The target was a PDEase domain-containing protein from Euteleostomi, and the sequence used may represent only one domain of it. The binding site was a largely helical surface of aliphatic and aromatic side chains interspersed with polar ones. The binder was a nanobody (VHH).

Target sequence: MLMTACDLSAITKPWPIQQRIAELVAAEFFDQGDKERRELNIEPADLMNREKKNKIPSMQVGFIDAICLQLYEALARVSPDCSPLLDGCRHNRQKWQALAEQQDTLVNGAGGPAPRS

Starting nanobody sequence: QLQLVESGGGLVQPGGSLRLSCAASGFTFDDSLMAWVRQPHGKGLEYIATILAGLGLLWYSDSVKGRFTISRDNAKNTLYLQMNSLKPEDTAMYYCARLRIHGGFPLFDYKGQGTQVTVSS

The two are predicted to dock like this:
């Protein structure tokens, strides 16, 4: 199945929208991972693993670096009108990175702020 | 039935080389977004190389850039990772994966069982 720019467009949306989409998609994936653990006795993939929810921000940073930035940088090179998509992707990377650093601090440090999680 | 089967791992000395293979079946390989990911023991998955076949784009993480080469052979439905100048920090379980994007999230639609690479003197 060929990945399309439409499938990736969520990563370019304003952060509040992306964050809301991420919550809904994660819930769907966690339900699938629970079924795999229960019915197939296998450890689910990290994104579908409810026990690794705190790893989601770092996984998104890796995904953005490995795939999304490559695509939107290439598009912006051939069409400057695509630069807002690249900018959105970069902004969301910054937000995911900040969350990843908060999750690392919470896991490693006892004196961190009270998280929502 | 979708299958990804990795092979070619093993024990190698620092500075050595290995070539990993991933035999794919049960899907249209030519248009797929494929990746090599690795998991060092006790750590999370790390993307090391991707190939976006429809766009002709290759990506490598900084940790492997210049040492590893991802390639594919569509006639054989096989993905490859040539690993040169191996270092002890390359020790990990290596997986090939097909990626699908859902709502801006990567879904490892299928991931193989992995092949172990151990770099030790």
């Amino acid at each position: 199945m060929l990945m399309t720019a439409c499938d990736l467009s969520a990563i370019t949306k304003p952060w509040p929208i992306q964050q809301r989409i991420a919550e809904l998609v994660a819930a769907e994936f966690f339900d699938q991972g629970d079924k795999e653990r229960r019915e197939l006795n296998i450890e689910p993939a990290d994104l579908m693993n409810r026990e690794k929810k705190n790893k989601i921000p770092s996984m998104q940073v890796g995904f953005i670096d490995a795939i999304c930035l490559q695509l939107y940088e290439a598009l912006a090179r051939v069409s400057p009108d695509c630069s807002p998509l690249l900018d959105g992707c970069r902004h969301n990377r910054q937000k995911w990175q900040a969350l990843a650093e908060q999750q690392d601090t919470l896991v490693n440090g006892a004196g961190g702020p009270a998280p929502r999680s | 039935q979708l299958q990804l089967v990795e092979s070619g791992g093993g024990l190698v000395q620092p500075g050595g080389s290995l070539r990993l293979s991933c035999a794919a079946s049960g899907f249209t390989f030519d248009d797929s977004l494929m990746a090599w990911v690795r998991q060092p023991h006790g750590k999370g998955l790390e993307y090391i190389a991707t190939i976006l076949a429809g766009l002709g784009l290759l990506w490598y993480s900084d940790s492997v850039k210049g040492r590893f080469t991802i390639s594919r052979d569509n006639a054989k439905n096989t993905l490859y990772l040539q690993m040169n100048s191996l270092k002890p920090e390359d020790t990990a379980m290596y997986y090939c994966a097909r990626l699908r994007i859902h709502g801006g999230f990567p879904l490892f639609d299928y991931k193989g069982q992995g092949t172990q690479v151990t770099v030790s003197s």

All structures, contacts and changes in binding were computed, and none was confirmed by measurement. Residues are numbered sequentially along each chain, not by an antibody scheme. Each design was made by mutating the running best, initially the starting nanobody.

## Design 1

Leu57Ile, Leu99Pro and Leu107Ser replaced leucines that touched target Ala74, Ile67 and Phe29, respectively. There was reason to expect that binding would be neither stronger nor weaker, and the starting nanobody was retained.

Binder Ile57 added target Gln70 and Leu71, Pro99 kept target Ile67, and Phe105 gained target Ala26. However, binder Ser107 left target Phe29, and binder Trp59 lost its hydrogen bond to the target Asp65 backbone. Gains and losses may have cancelled.

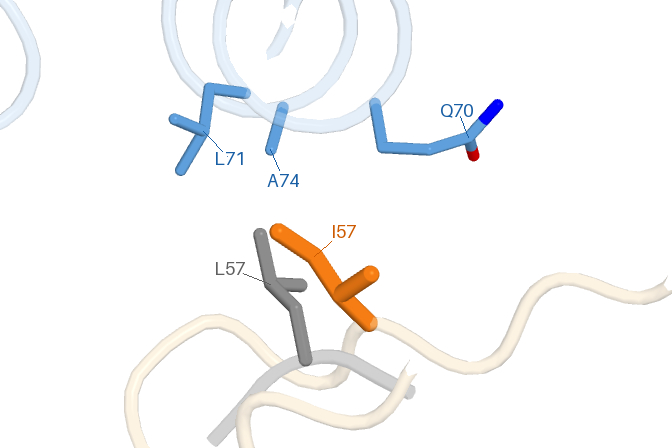
Leu57Ile is shown with the old side chain in gray, the new one in orange, and target Gln70, Leu71 and Ala74 in blue. Dashes in these pictures mark polar contacts in a single prediction; the discussion ignores those that don't recur across predictions.

## Design 2

Asp31Arg, Leu58Met and Pro106Val were combined. Binder Asp31 had grazed target Met1, Leu58 had no consistent partner, and Pro106 had rested on target Phe63. With these mutations applied, binding was predicted to go down, and they were discarded. No reliable binding geometry emerged to show which was responsible, although only the proline had made a firm contact.

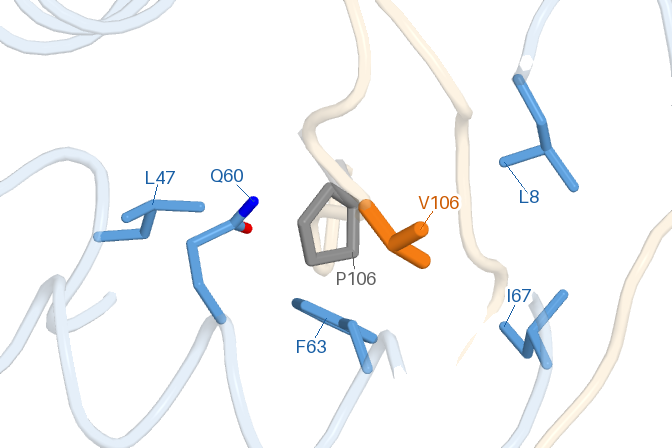
Pro106Val is shown with target Leu8, Leu47, Gln60, Phe63 and Ile67.

## Design 3

Ile101Leu altered a side chain lying against target Met3, Asp7, Leu8 and Phe63. Once it was introduced, the nanobody became a weaker predicted binder, so isoleucine stayed. The complex could not be modelled with confidence. Because the two residues are similarly hydrophobic isomers, the position of the branch probably mattered.

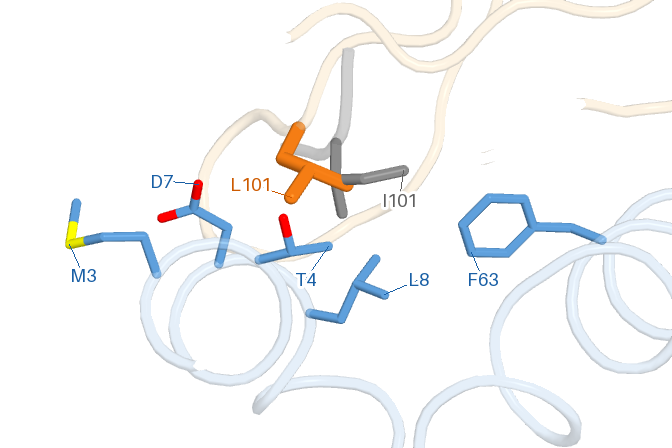
Ile101Leu is shown with target Met3, Thr4, Asp7, Leu8 and Phe63.

## Design 4

Leu57Ile, Trp59Leu and Phe105Gln were made together. Binder Leu57 had touched target Ala74, while Trp59 had covered target Asp65, Ala66 and Gln70 and hydrogen-bonded to the Asp65 backbone. Binder Phe105 had sat among target Ala22, Val25, Leu47, Ile56 and Gln60.

In this variant, the modelled hold on the target was weaker, and the set was dropped. Its placement was uncertain. Removing two aromatic side chains plausibly cost nonpolar packing, but their effects were not separated.

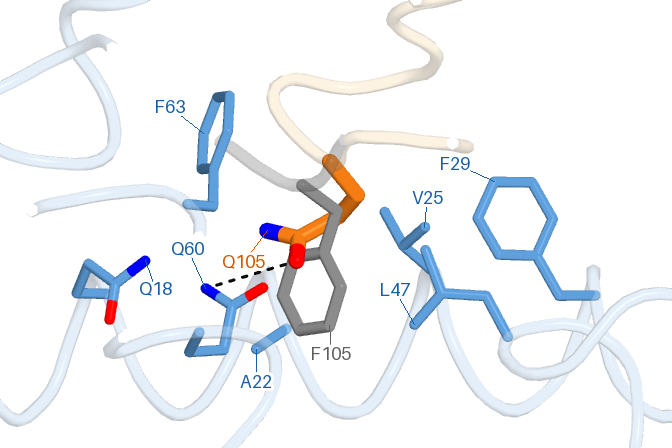
Phe105Gln is shown with target residues including Ala22, Val25, Phe29, Leu47 and Gln60.

## Design 5

Gly104Val added a side chain to a residue whose backbone hydrogen-bonded to target Gln60. The predicted interaction benefited, and this variant became the running best.

Binder Val104 preserved the bond and nestled against target Ala10, Gln18, Ile21 and Ala22, while neighboring Phe105 gained target Ala26. Valine probably filled a small, partly nonpolar space that glycine had left empty, and may also have stiffened the loop.

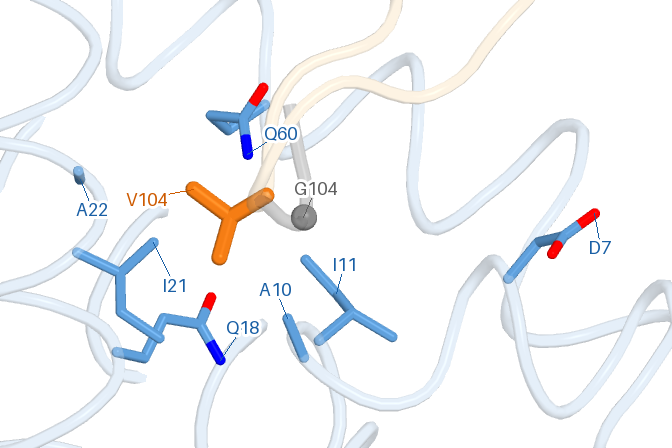
Gly104Val is shown with target residues including Ala10, Gln18, Ile21, Ala22 and Gln60.

## Design 6

Leu33Tyr, Thr50Val and Val104Leu were combined. Binder Leu33 had touched target Ile67, and Thr50 had contacted target Ala66 and Ile67, with a hydrogen bond to the Ala66 backbone. Val104 had made the contacts just described.

There was reason to expect far weaker binding, and none of the mutations was kept. No dependable pose was obtained. Loss of the threonine hydroxyl or crowding by either larger residue could have contributed.

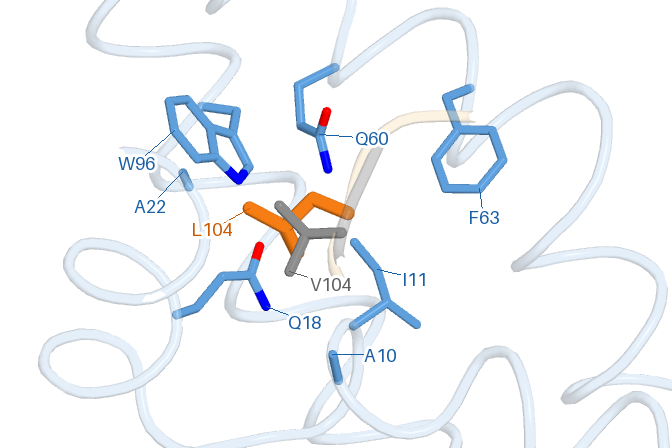
Val104Leu is shown with target residues including Ala10, Ile11, Gln18, Ala22 and Gln60.

## Design 7

Gly54Ile and Leu107Glu accompanied Val104Leu. Binder Gly54 had no stable contact, Leu107 only brushed target Met48, and Val104 occupied the space by target Ala10 and Ala22. With this set applied, computed binding fell sharply, and the running best stood. The variant could not be placed reliably. Extra bulk at position 104 or a new charge near nonpolar surface might have been responsible.

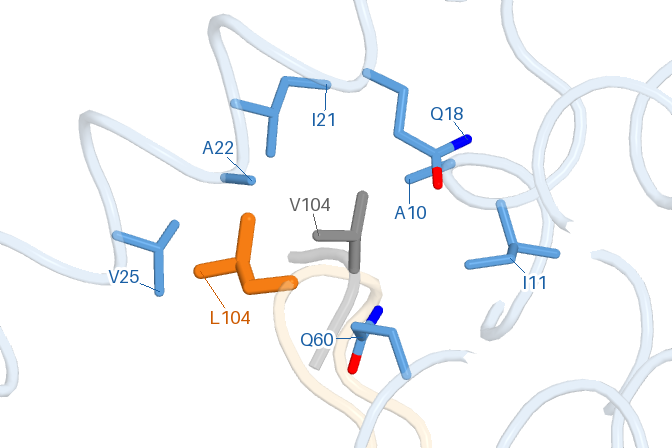
Val104Leu, laid onto the earlier design's pose, is shown with target residues including Ala10, Gln18, Ile21, Ala22 and Gln60.

## Design 8

Phe105Trp enlarged the ring surrounded by target Ala22, Val25, Ala26, Phe29, Leu47, Ile56 and Gln60. Once it was introduced, the nanobody was predicted to be a much weaker binder, and phenylalanine was retained. The new contacts were uncertain, but the indole was probably too large for this pocket.

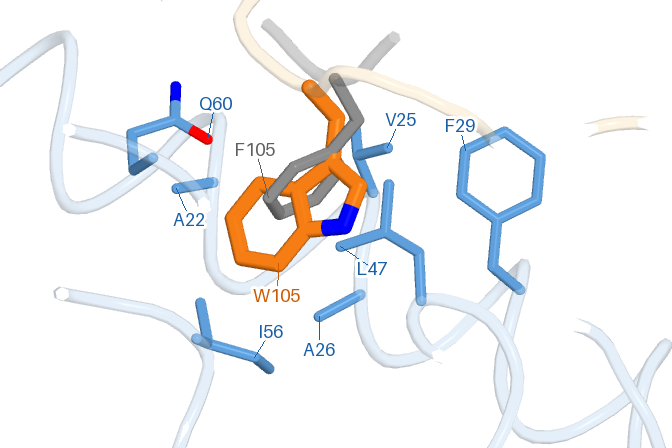
Phe105Trp is shown with target Ala22, Val25, Ala26, Phe29, Leu47, Ile56 and Gln60.

## Design 9

Phe105His replaced the same phenyl ring, enclosed by target Val25, Leu47 and their neighbors, with a smaller, polar one. In this variant, the expected hold on the target was far weaker, and the mutation was rejected. No convincing complex emerged. Together with the tryptophan and glutamine variants, this suggested that the pocket required both the size and the hydrophobicity of phenylalanine.

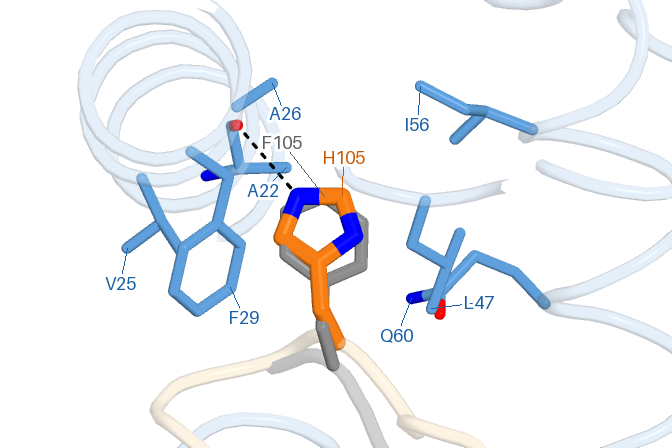
Phe105His is shown with target Ala22, Val25, Ala26, Phe29, Leu47, Ile56 and Gln60.

## Design 10

Gly54Pro restricted the backbone at a position with no persistent target contact. The computed interaction was essentially unaffected, and the running best was unchanged. Proline likewise found no steady partner, while binder Leu33 exchanged target Ile67 for Thr4. The loop apparently tolerated the added rigidity.

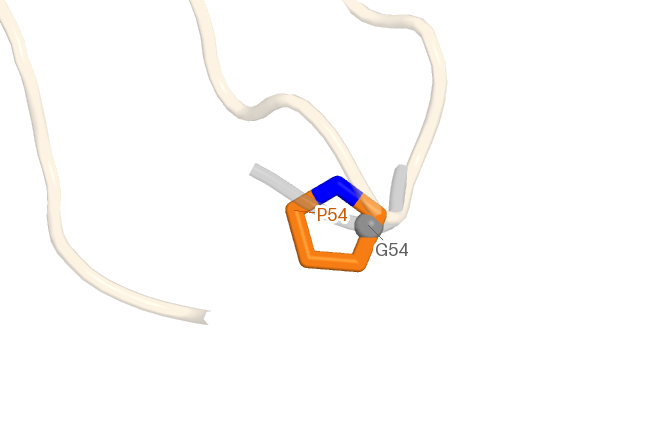
Gly54Pro is shown with no target residue near enough to be drawn.

## Design 11

Leu57Ile was made alone, at a residue touching target Ala74. There was reason to expect about the same binding, so leucine remained. Isoleucine kept that contact and added target Gln70, suggesting that a little more packing here counted for little.

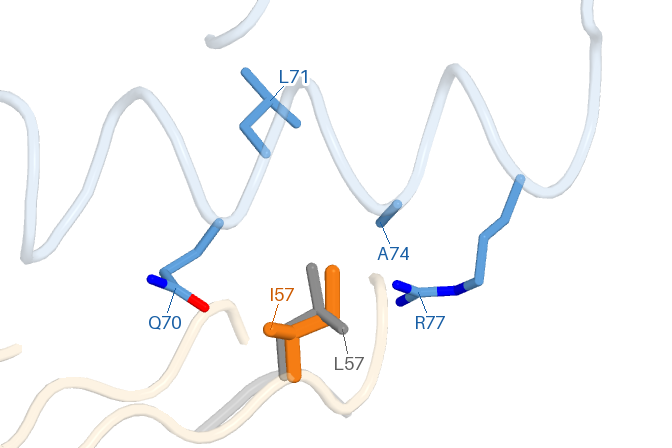
Leu57Ile is shown with target Gln70, Leu71, Ala74 and Arg77.

## Design 12

Val104Leu, now alone, lengthened the side chain facing target Ala10, Gln18, Ile21 and Ala22. With it applied, binding was predicted to go down, and valine was kept.

Leucine retained those contacts and the backbone bond to target Gln60, and also reached target Ile11, but binder His102 lost contact with target Val25. The longer side chain may have displaced the loop, so that touching more residues did not mean a better fit.

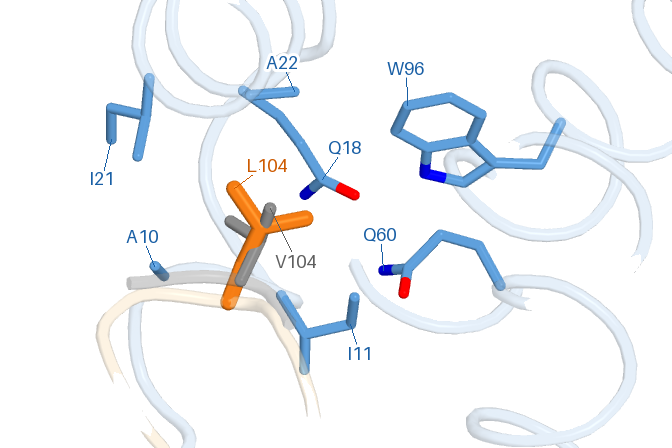
Val104Leu is shown with target Ala10, Ile11, Gln18, Ile21, Ala22, Gln60 and Trp96.

## Design 13

Pro106Ser replaced the ring resting on target Phe63 with a small polar side chain. Once it was introduced, the nanobody became a far weaker binder in the prediction, and proline stayed. No trustworthy pose was found. Serine probably gave up both nonpolar contact and the backbone restraint that helped position binder Phe105.

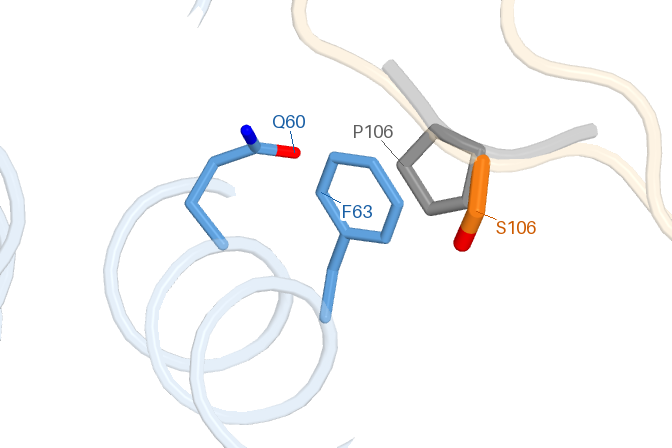
Pro106Ser is shown with target Gln60 and Phe63.

## Design 14

Pro106Thr put a branched, hydroxyl-bearing residue in place of the same proline on target Phe63. In this variant, the modelled hold was much weaker, and the mutation was discarded. The binding geometry was again unresolved. An extra methyl group relative to serine apparently could not substitute for the ring.

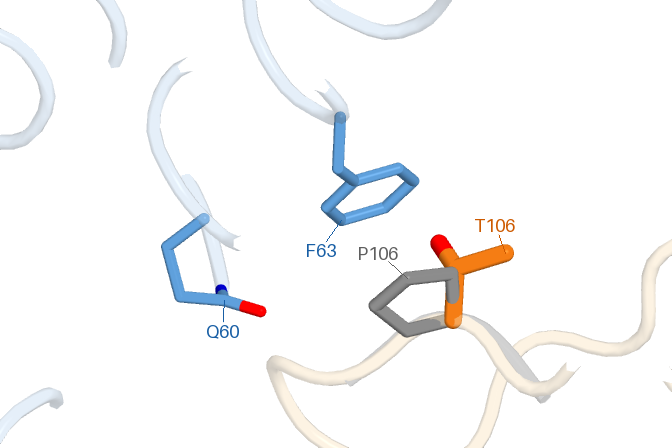
Pro106Thr is shown with target Gln60 and Phe63.

## Design 15

Leu99Ile moved the branch point of a side chain touching target Ile67. The interaction was predicted to benefit, and the mutation joined Gly104Val in the running best. Isoleucine touched the same residue, so the contacts did not explain the gain. Branching nearer the backbone may have steadied the base of the loop.

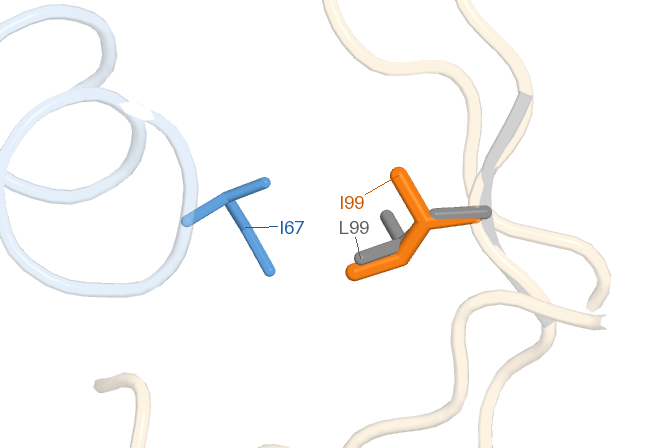
Leu99Ile is shown with target Ile67.

## Design 16

Gly54Pro, Leu57Val and Gly103Tyr were combined. Binder Gly54 had lacked a steady partner, Leu57 had lain against target Gln70 and Ala74, and Gly103 had skimmed target Ala10, Ile21 and Val25. There was reason to expect stronger binding, and all three entered the running best.

Binder Tyr103 lay against target Ile21 and Val25, Pro54 met target Met1, and Leu52 gained target Gln70. Binder Val57 made only glancing contacts, Trp59 lost its hydrogen bond to target Asp65, and His102 left target Val25. Covering nonpolar helix surface with tyrosine was a plausible source of the gain, but that mutation was never tested alone.

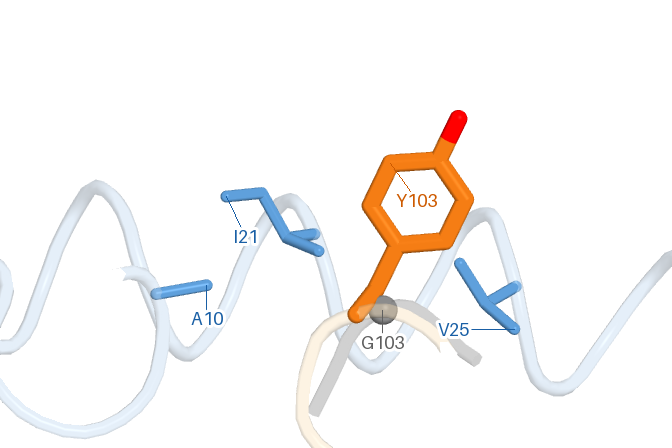
Gly103Tyr is shown with target Ala10, Ile21 and Val25.

## Design 17

Leu33Ile changed a residue that by then only brushed target Thr4 and Ile67. With it applied, predicted binding stayed roughly flat, and it was not adopted. Isoleucine settled against target Ile67, and binder Trp59 regained its bond to the target Asp65 backbone. Neither contact appeared to be decisive.

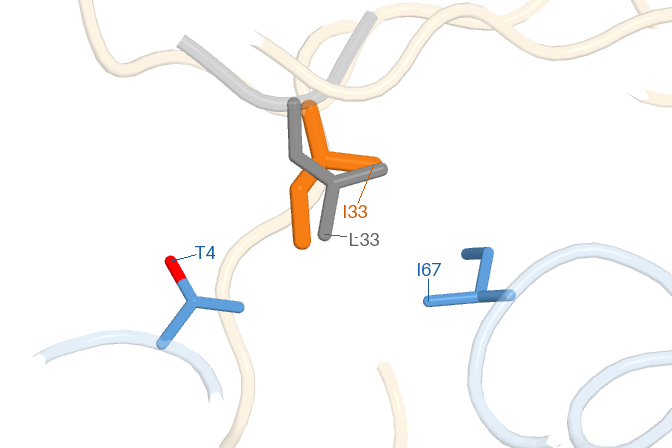
Leu33Ile is shown with target Thr4 and Ile67.

## Design 18

Two reversions, Val57Leu and Tyr103Gly, were combined with Pro106Val. Binder Val57 had grazed target Gln70 and Ala74, Tyr103 had covered target Ile21 and Val25, and Pro106 had touched target Phe63. Once these were introduced, the nanobody became a far weaker predicted binder, and the running best stood.

Binder Leu57 met target Ala74, Val106 touched target Phe63 and Ile67, and Leu107 gained target Leu47, but Gly103 made only faint contacts. Binder Tyr47, Leu52 and Ile101 lost target Gly62, Gln70 and Phe63, respectively. Removing the tyrosine and proline rings together may have loosened the wider interface.

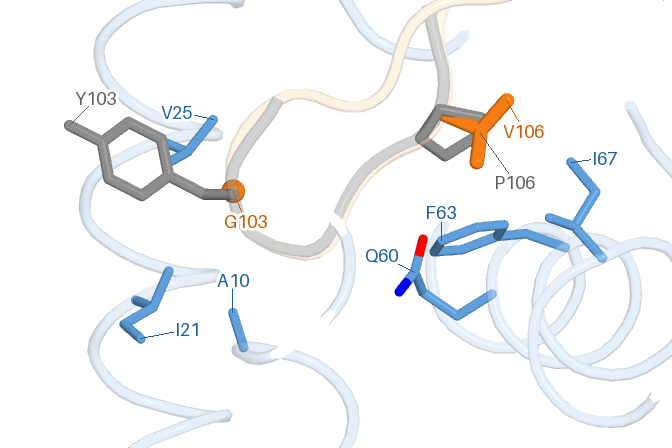
Tyr103Gly and Pro106Val are shown with target Ala10, Ile21, Val25, Gln60, Phe63 and Ile67.

## Final design and site preferences

Design 16 was the best overall, carrying Gly54Pro, Leu57Val, Leu99Ile, Gly103Tyr and Gly104Val. It was predicted to bind far better than the starting nanobody, and its interface was modelled with moderate confidence.

Final nanobody sequence: QLQLVESGGGLVQPGGSLRLSCAASGFTFDDSLMAWVRQPHGKGLEYIATILAPLGVLWYSDSVKGRFTISRDNAKNTLYLQMNSLKPEDTAMYYCARIRIHYVFPLFDYKGQGTQVTVSS

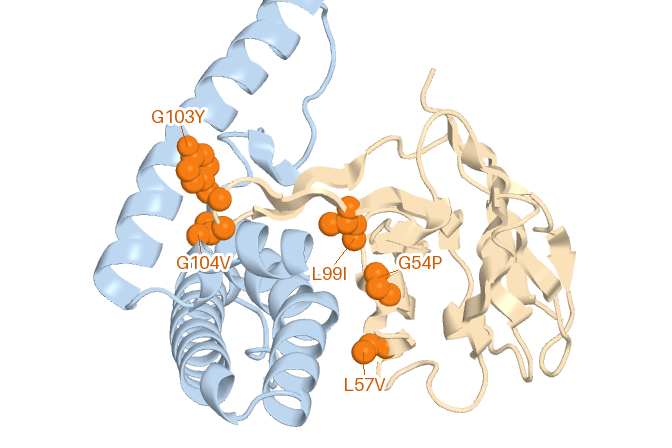
The final complex is shown with the target in pale blue, the binder in pale orange, and side chains that differ from the start as orange spheres.

The predictions favored a closely fitted, largely hydrophobic loop at binder positions 99 to 106. They preferred isoleucine to leucine both at 99, against target Ile67, and at 101, against target Asp7, Leu8 and Phe63. They also favored compact valine at 104 beside target Ala10 and Ala22, phenylalanine at 105 in the pocket lined by target Val25, Phe29, Leu47 and Ile56, and proline at 106 on target Phe63. Tyrosine at 103 was supported only in combination. Outside this loop, binder Tyr47, Thr50, Leu52 and Trp59 lined the target helix from Gly62 to Leu71, with Thr50 supplying a hydrogen bond, although their individual contributions were not tested.

Binder positions 33, 54 and 57 tolerated some substitutions. The changes that the predictions argued against lay mainly in the central loop: lengthening the side chain at 104, making 105 larger or more polar, and replacing the proline at 106.